The target is an Arm DNA-binding domain-containing protein from Pseudomonadota.

Target sequence: MRLTDIAVKNAKPSEKPTKISDGKGLYLLVHPNGSKYWQAAYRFDGKQKVYSIGTYPAVSLAEARTSLLEMKSLLASGIDPLQQKRL

Starting minibinder: QDEDEKLRIDPWFDDDGKGVIVQLERQRGNRIEILGESYNPDGDIKEALRNILEALKNDLDNFSPATREQALKAIRVIEEILAQ

This is the structural model for those sequences.
Amino acid sequence: MRLTDIAVKNAKPSEKPTKISDGKGLYLLVHPNGSKYWQAAYRFDGKQKVYSIGTYPAVSLAEARTSLLEMKSLLASGIDPLQQKRL
Amino acid sequence: QDEDEKLRIDPWFDDDGKGVIVQLERQRGNRIEILGESYNPDGDIKEALRNILEALKNDLDNFSPATREQALKAIRVIEEILAQ
């Protein structure tokens, strides 16, 4: 179920953008051009939203998981993580 | 190739919760392929679906044969939803 560093490195693009789940809302988005992005789906005020963490390999799998935890800490405090990013 | 396949409509709201991004997804295990996507600034999911439908129809000849067959299935599903 969860991604490994090898799976992330070897993820291949396909004709359409593809999400590969790591669990807990975190996924790797693989663009057809080969770019890889970390995103996290979450809910705030009853609405589903997506938080952009950064690009692989600049952001590793471990770093993406840490960012997810930081995002969830903001949610637990009642703060929308996207509001925190507005600077 | 023999994994369970599911087509789904997946709406996600933007930063202020006003606009909606609608994605047409094909899920196979932990992999989710985005077959089409549209944004509607007023949160109108049906209008976003109409835009996805138009894009699929316009791009049919640009798809591989396997992808074209899945797009035709998605077109039929979206048309049924919009006809209700």

Every structure and binding effect described here was predicted by a computer model, not measured.

## Mutant 1: S64T

S64T ranked about level with the starting design. In a binder loop, S64 had donated or accepted a hydrogen bond at target E15, whereas threonine found no lasting partner. That bond appeared dispensable, and the start remained the working design.

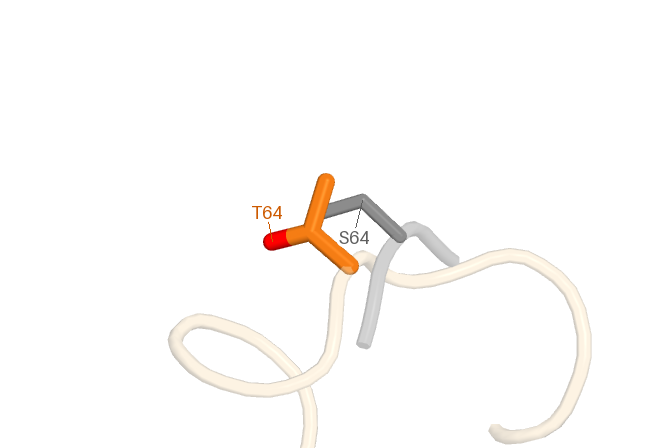
S64T with the old binder laid onto the new pose and no target residue near enough to draw; close-ups show old side chains in gray, new ones in orange and target residues in blue. Each close-up shows one of several predicted models, with close polar atoms joined by dashes; the text goes by what most predictions agree on, which may be fewer bonds.

## Mutant 2: R31G

R31G ranked far worse and was dropped. On the binder's third strand, R31 had rested against target T18 and I20, but with glycine the model could not place the binder reliably. Removing the side chain probably cost both a nonpolar contact and strand stiffness.

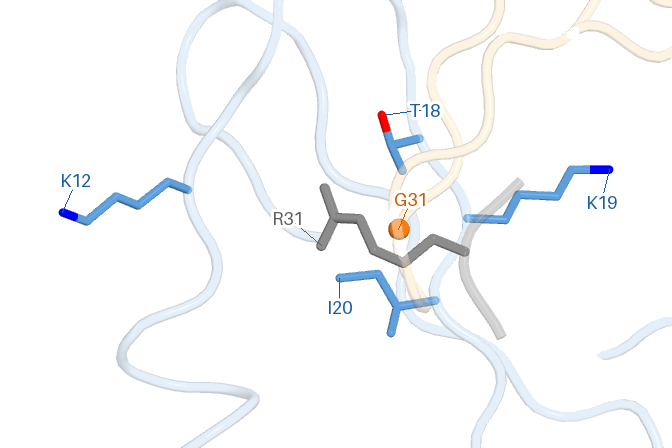
R31G laid onto the earlier design's pose, with target K12, T18, K19 and I20.

## Mutant 3: F13R+E33L

The pair F13R+E33L ranked worse and was set aside. On the first strand, R13 kept phenylalanine's contact with target K47 and its backbone bond to Q48. On the third, L33 leaned on target K16, which glutamate had only grazed. However, binder D15, G17 and R31 lost contacts with target L82, K47 and T18, respectively. Either swap could have been responsible.

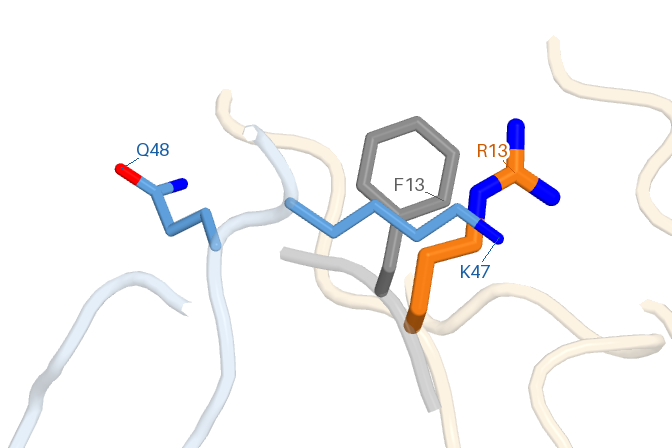
F13R beside target K47 and Q48.

## Mutant 4: T67V

T67V ranked better and became the working design. In the binder's second helix, threonine's hydrogen bond to target E15 gave way to a packing contact with the same residue. Valine has a methyl in place of the hydroxyl, which may have suited the carbon stretch of the glutamate side chain.

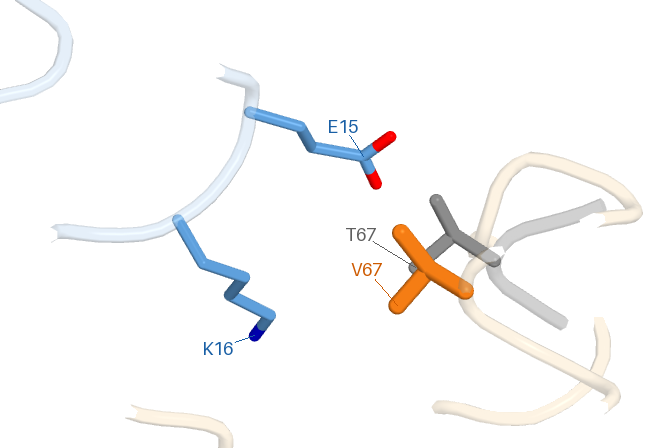
T67V with target E15 and K16.

## Mutant 5: E25R+S64H

With E25R+S64H, the design ranked far worse and was discarded. Binder E25, on the second strand, had formed a salt bridge with target K19, and S64 a hydrogen bond with E15. The mutant had no dependable placement. Repulsion between arginine and lysine was a plausible cause, though this pair could not separate the swaps.

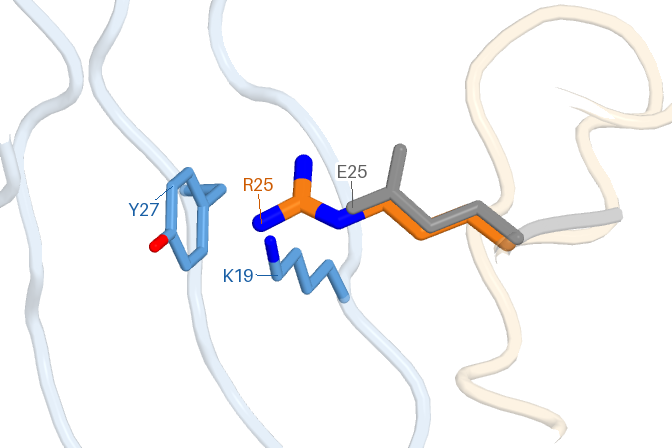
E25R laid onto the earlier design's pose, with target K19 and Y27.

## Mutant 6: I32Y

I32Y made no real difference to the ranking, so isoleucine stayed. This third-strand position kept its backbone bond to target K19, and the ring added contact with that lysine. Binder D10 also gained a hydrogen bond to target Q48, but the additions brought no evident benefit.

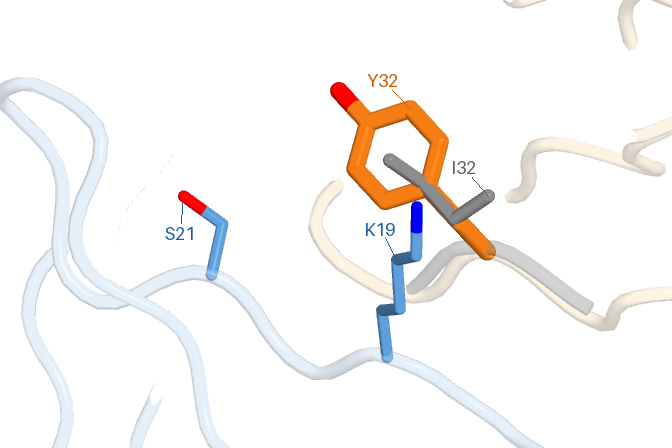
I32Y near target K19 and S21.

## Mutant 7: D14Y

The D14Y mutant ranked far worse and went no further. D14, in a binder loop, had hydrogen-bonded to target K49 through the backbone, while tyrosine left the pose uncertain. A backbone bond alone does not explain this; perhaps the loop needed a small or acidic residue beside a basic surface.

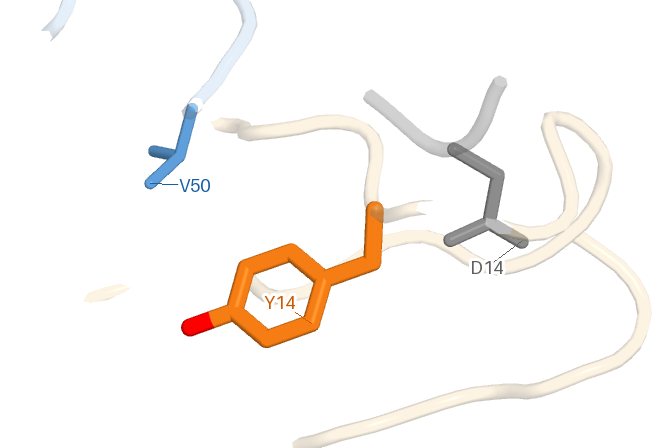
D14Y with target V50.

## Mutant 8: E25S

E25S ranked much like the working design, which kept its glutamate. The salt bridge to target K19 disappeared, and serine made no consistent contact in its place. The charge pair was evidently not essential.

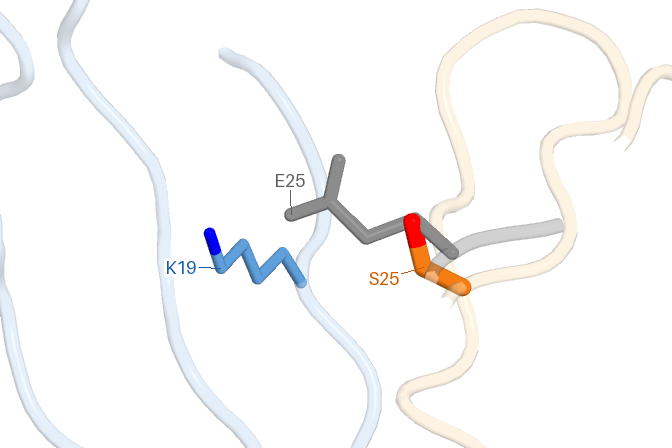
E25S and target K19.

## Mutant 9: E25R

On its own, E25R ranked far worse and was rejected. The salt bridge to target K19 was replaced by an unreliable pose, so this swap was enough to account for mutant 5. Since serine had been tolerated, the likely problem was a long, positive side chain facing the lysine.

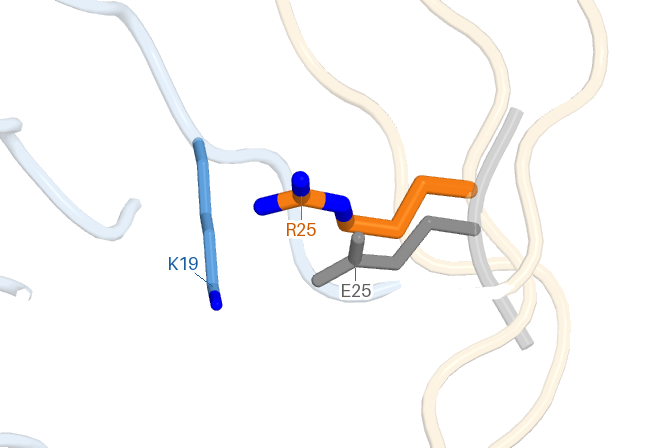
E25R and target K19.

## Mutant 10: W12Y

W12Y ranked better and joined T67V in the working design. On the first strand, tryptophan had lain against target A41, Q48, K49 and V50. Tyrosine gave up A41, kept the rest and formed a hydrogen bond to target K19. The gain probably came from retaining an aromatic ring while adding a well-placed hydroxyl.

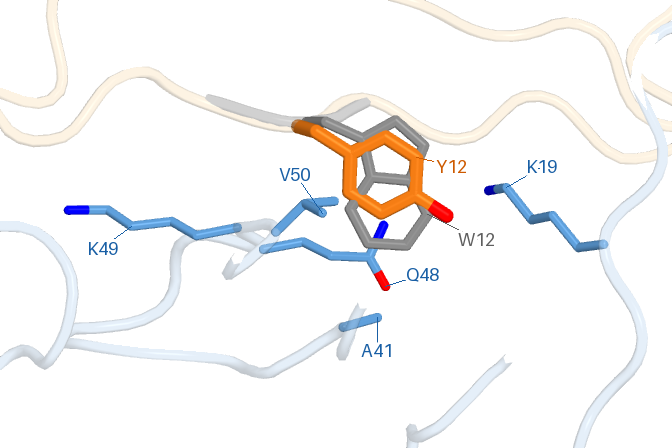
W12Y among target K19, A41, Q48, K49 and V50.

## Mutant 11: P11R

P11R ranked worse, and the first-strand proline was retained. The backbone bond to target Q48 survived, but distant contacts shifted. Binder L35 gained packing and D59 a salt bridge with target K16, while S64 and V67 let go of E15. Proline's rigidity may have helped set the binder's orientation.

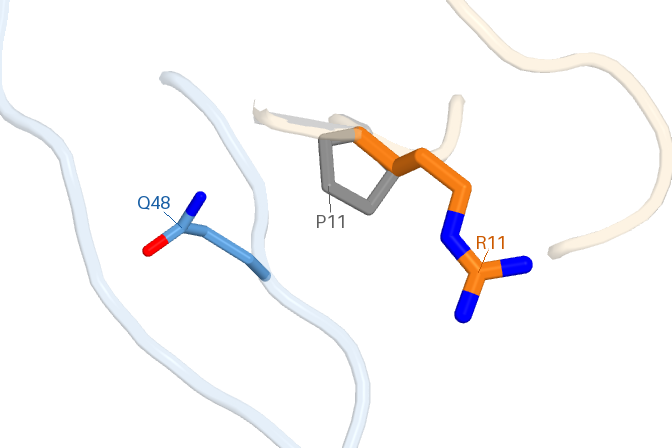
P11R next to target Q48.

## Mutant 12: F13Y

The ranking hardly moved with F13Y, which was not adopted. Both rings lay against target K47, and the backbone pairing with Q48 held. The extra hydroxyl found no partner on the target.

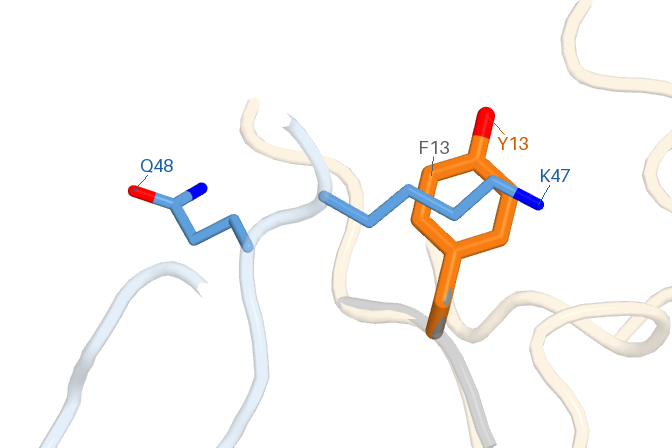
F13Y beside target K47 and Q48.

## Mutant 13: I32V

I32V ranked on a par with the working design and was left out. Valine preserved the backbone bond to target K19 but lost the side-chain contact that isoleucine by then made with it. Together with I32Y, this suggested that strand pairing mattered more here than size.

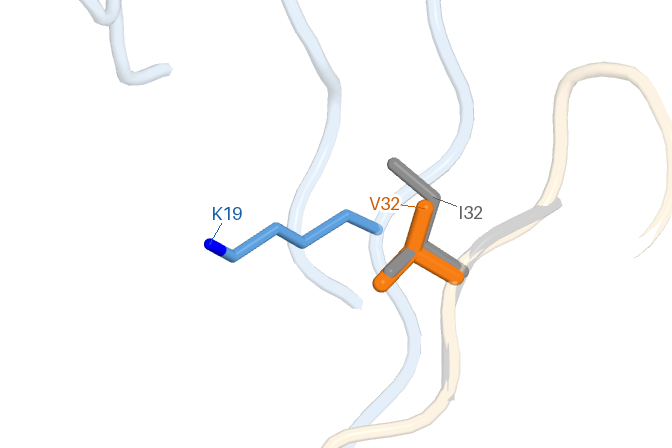
I32V and target K19.

## Mutant 14: R31M

R31M left the ranking essentially unchanged, and arginine stayed. Methionine rested against target I20 just as arginine had. Set beside the glycine result, this implied that the position benefited from a substantial side chain but did not need a charge.

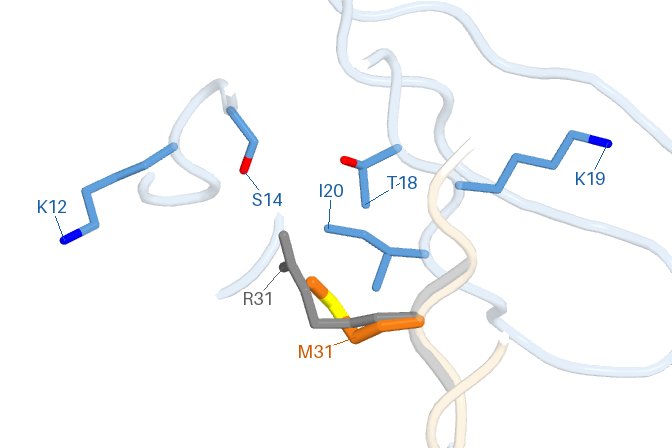
R31M with target K12, S14, T18, K19 and I20.

## Mutant 15: Y12L+N30V

Combining Y12L+N30V gave a mutant that ranked far worse and was abandoned. Binder Y12 had bonded to target K19 and covered Q48, K49 and V50, while the loop residue N30 had paired with the backbone of target S21. No trustworthy pose remained. Losing the ring or disturbing the loop could each have explained it.

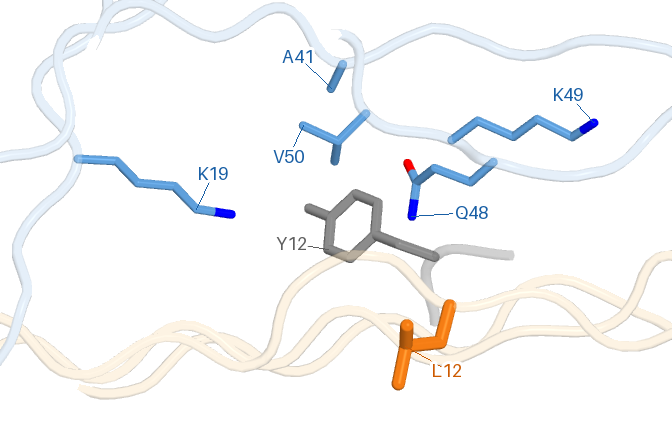
Y12L laid onto the earlier design's pose, with target K19, A41, Q48, K49 and V50.

## Mutant 16: F63L

F63L ranked about the same and was not kept. This binder loop residue had only brushed target E15 and K16, and leucine made no stable contact. Binder S64 and V67 also lost their hold on E15 without a clear penalty, so that contact may not fully explain the earlier T67V and P11R results.

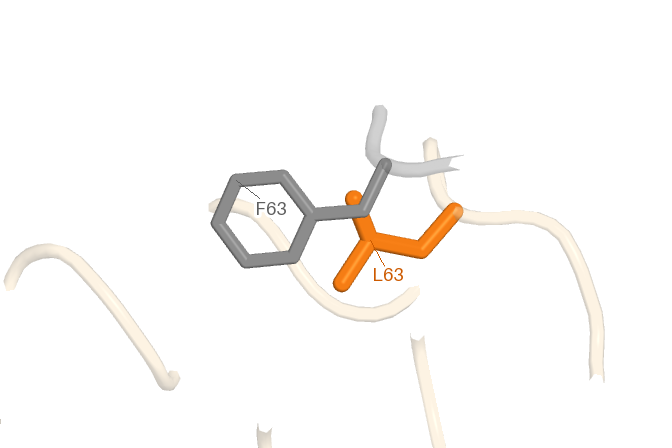
F63L with the old binder laid onto the new pose and no target residue near enough to draw.

## Mutant 17: D10N+E33V

D10N+E33V ranked better, and both swaps entered the working design. On the first strand, position 10 stayed at the fringe of target Q48. On the third, E33 had skimmed target P17 and T18, whereas valine settled against K16. A strand-favoring residue beside lysine's carbon chain may have helped, but neither swap was tested alone, and L33 had made a similar contact in a mutant that ranked worse.

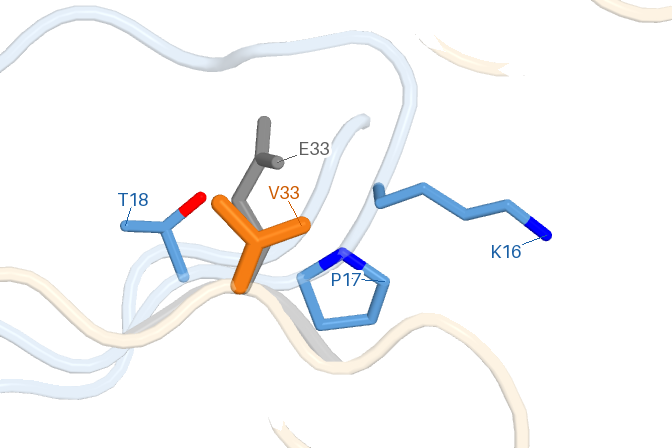
E33V with target K16, P17 and T18.

## Mutant 18: G17D

G17D ranked worse, so glycine remained in this binder loop. Aspartate traded a backbone bond to target K47 for salt bridges with K47 and K49. Meanwhile, binder Y12 and D15 lost contacts with K49, and F63 with K16. The loop may have needed glycine's backbone freedom more than it needed charge pairs.

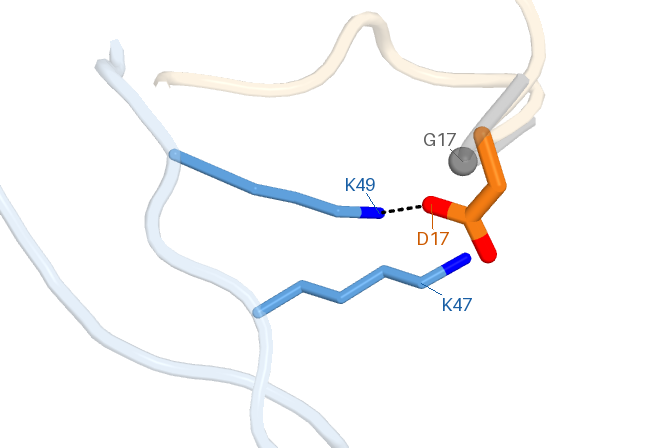
G17D with target K47 and K49.

## What the target wants

The best design carried D10N+W12Y+E33V+T67V. It ranked far better than the start, with a confidently predicted interface.

Final sequence: QDEDEKLRINPYFDDDGKGVIVQLERQRGNRIVILGESYNPDGDIKEALRNILEALKNDLDNFSPAVREQALKAIRVIEEILAQ

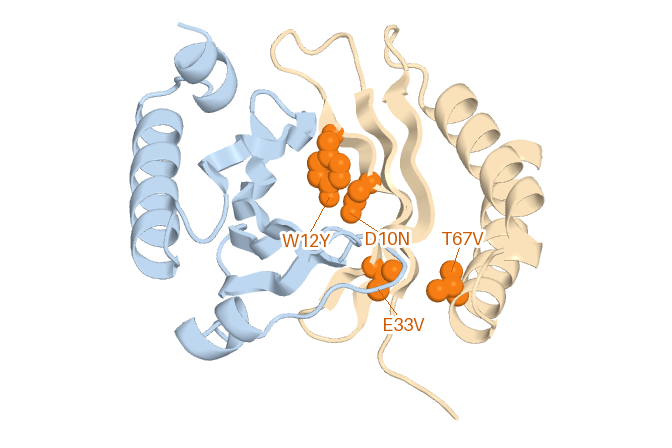
The final complex, with the target in pale blue, the binder in pale orange and side chains that differ from the start as orange spheres.

The predictions favored backbone pairing along two stretches of the target. Binder P11, F13, D15 and G17 bonded to target K47 through K49, while N30, I32, I34 and L35 followed the stretch from K16 to S21. Binder D15 also reached target L82, Q83 and R86, and Q23 and E25 met K19.

Among side chains, they favored tyrosine at binder position 12, covering target Q48 through V50 and bonding to K19, and valine at 67, near target E15 and K16. Valine at 33 was supported only together with N10. Position 31 suited a long side chain against target I20, position 13 took either phenylalanine or tyrosine, and position 32 accepted isoleucine, valine or tyrosine.

The predictions argued against arginine at binder position 25, glycine at 31 and tyrosine at 14, and for keeping P11 and G17. On this lysine-rich surface, new salt bridges did not guarantee a better rank when other contacts were lost along the way.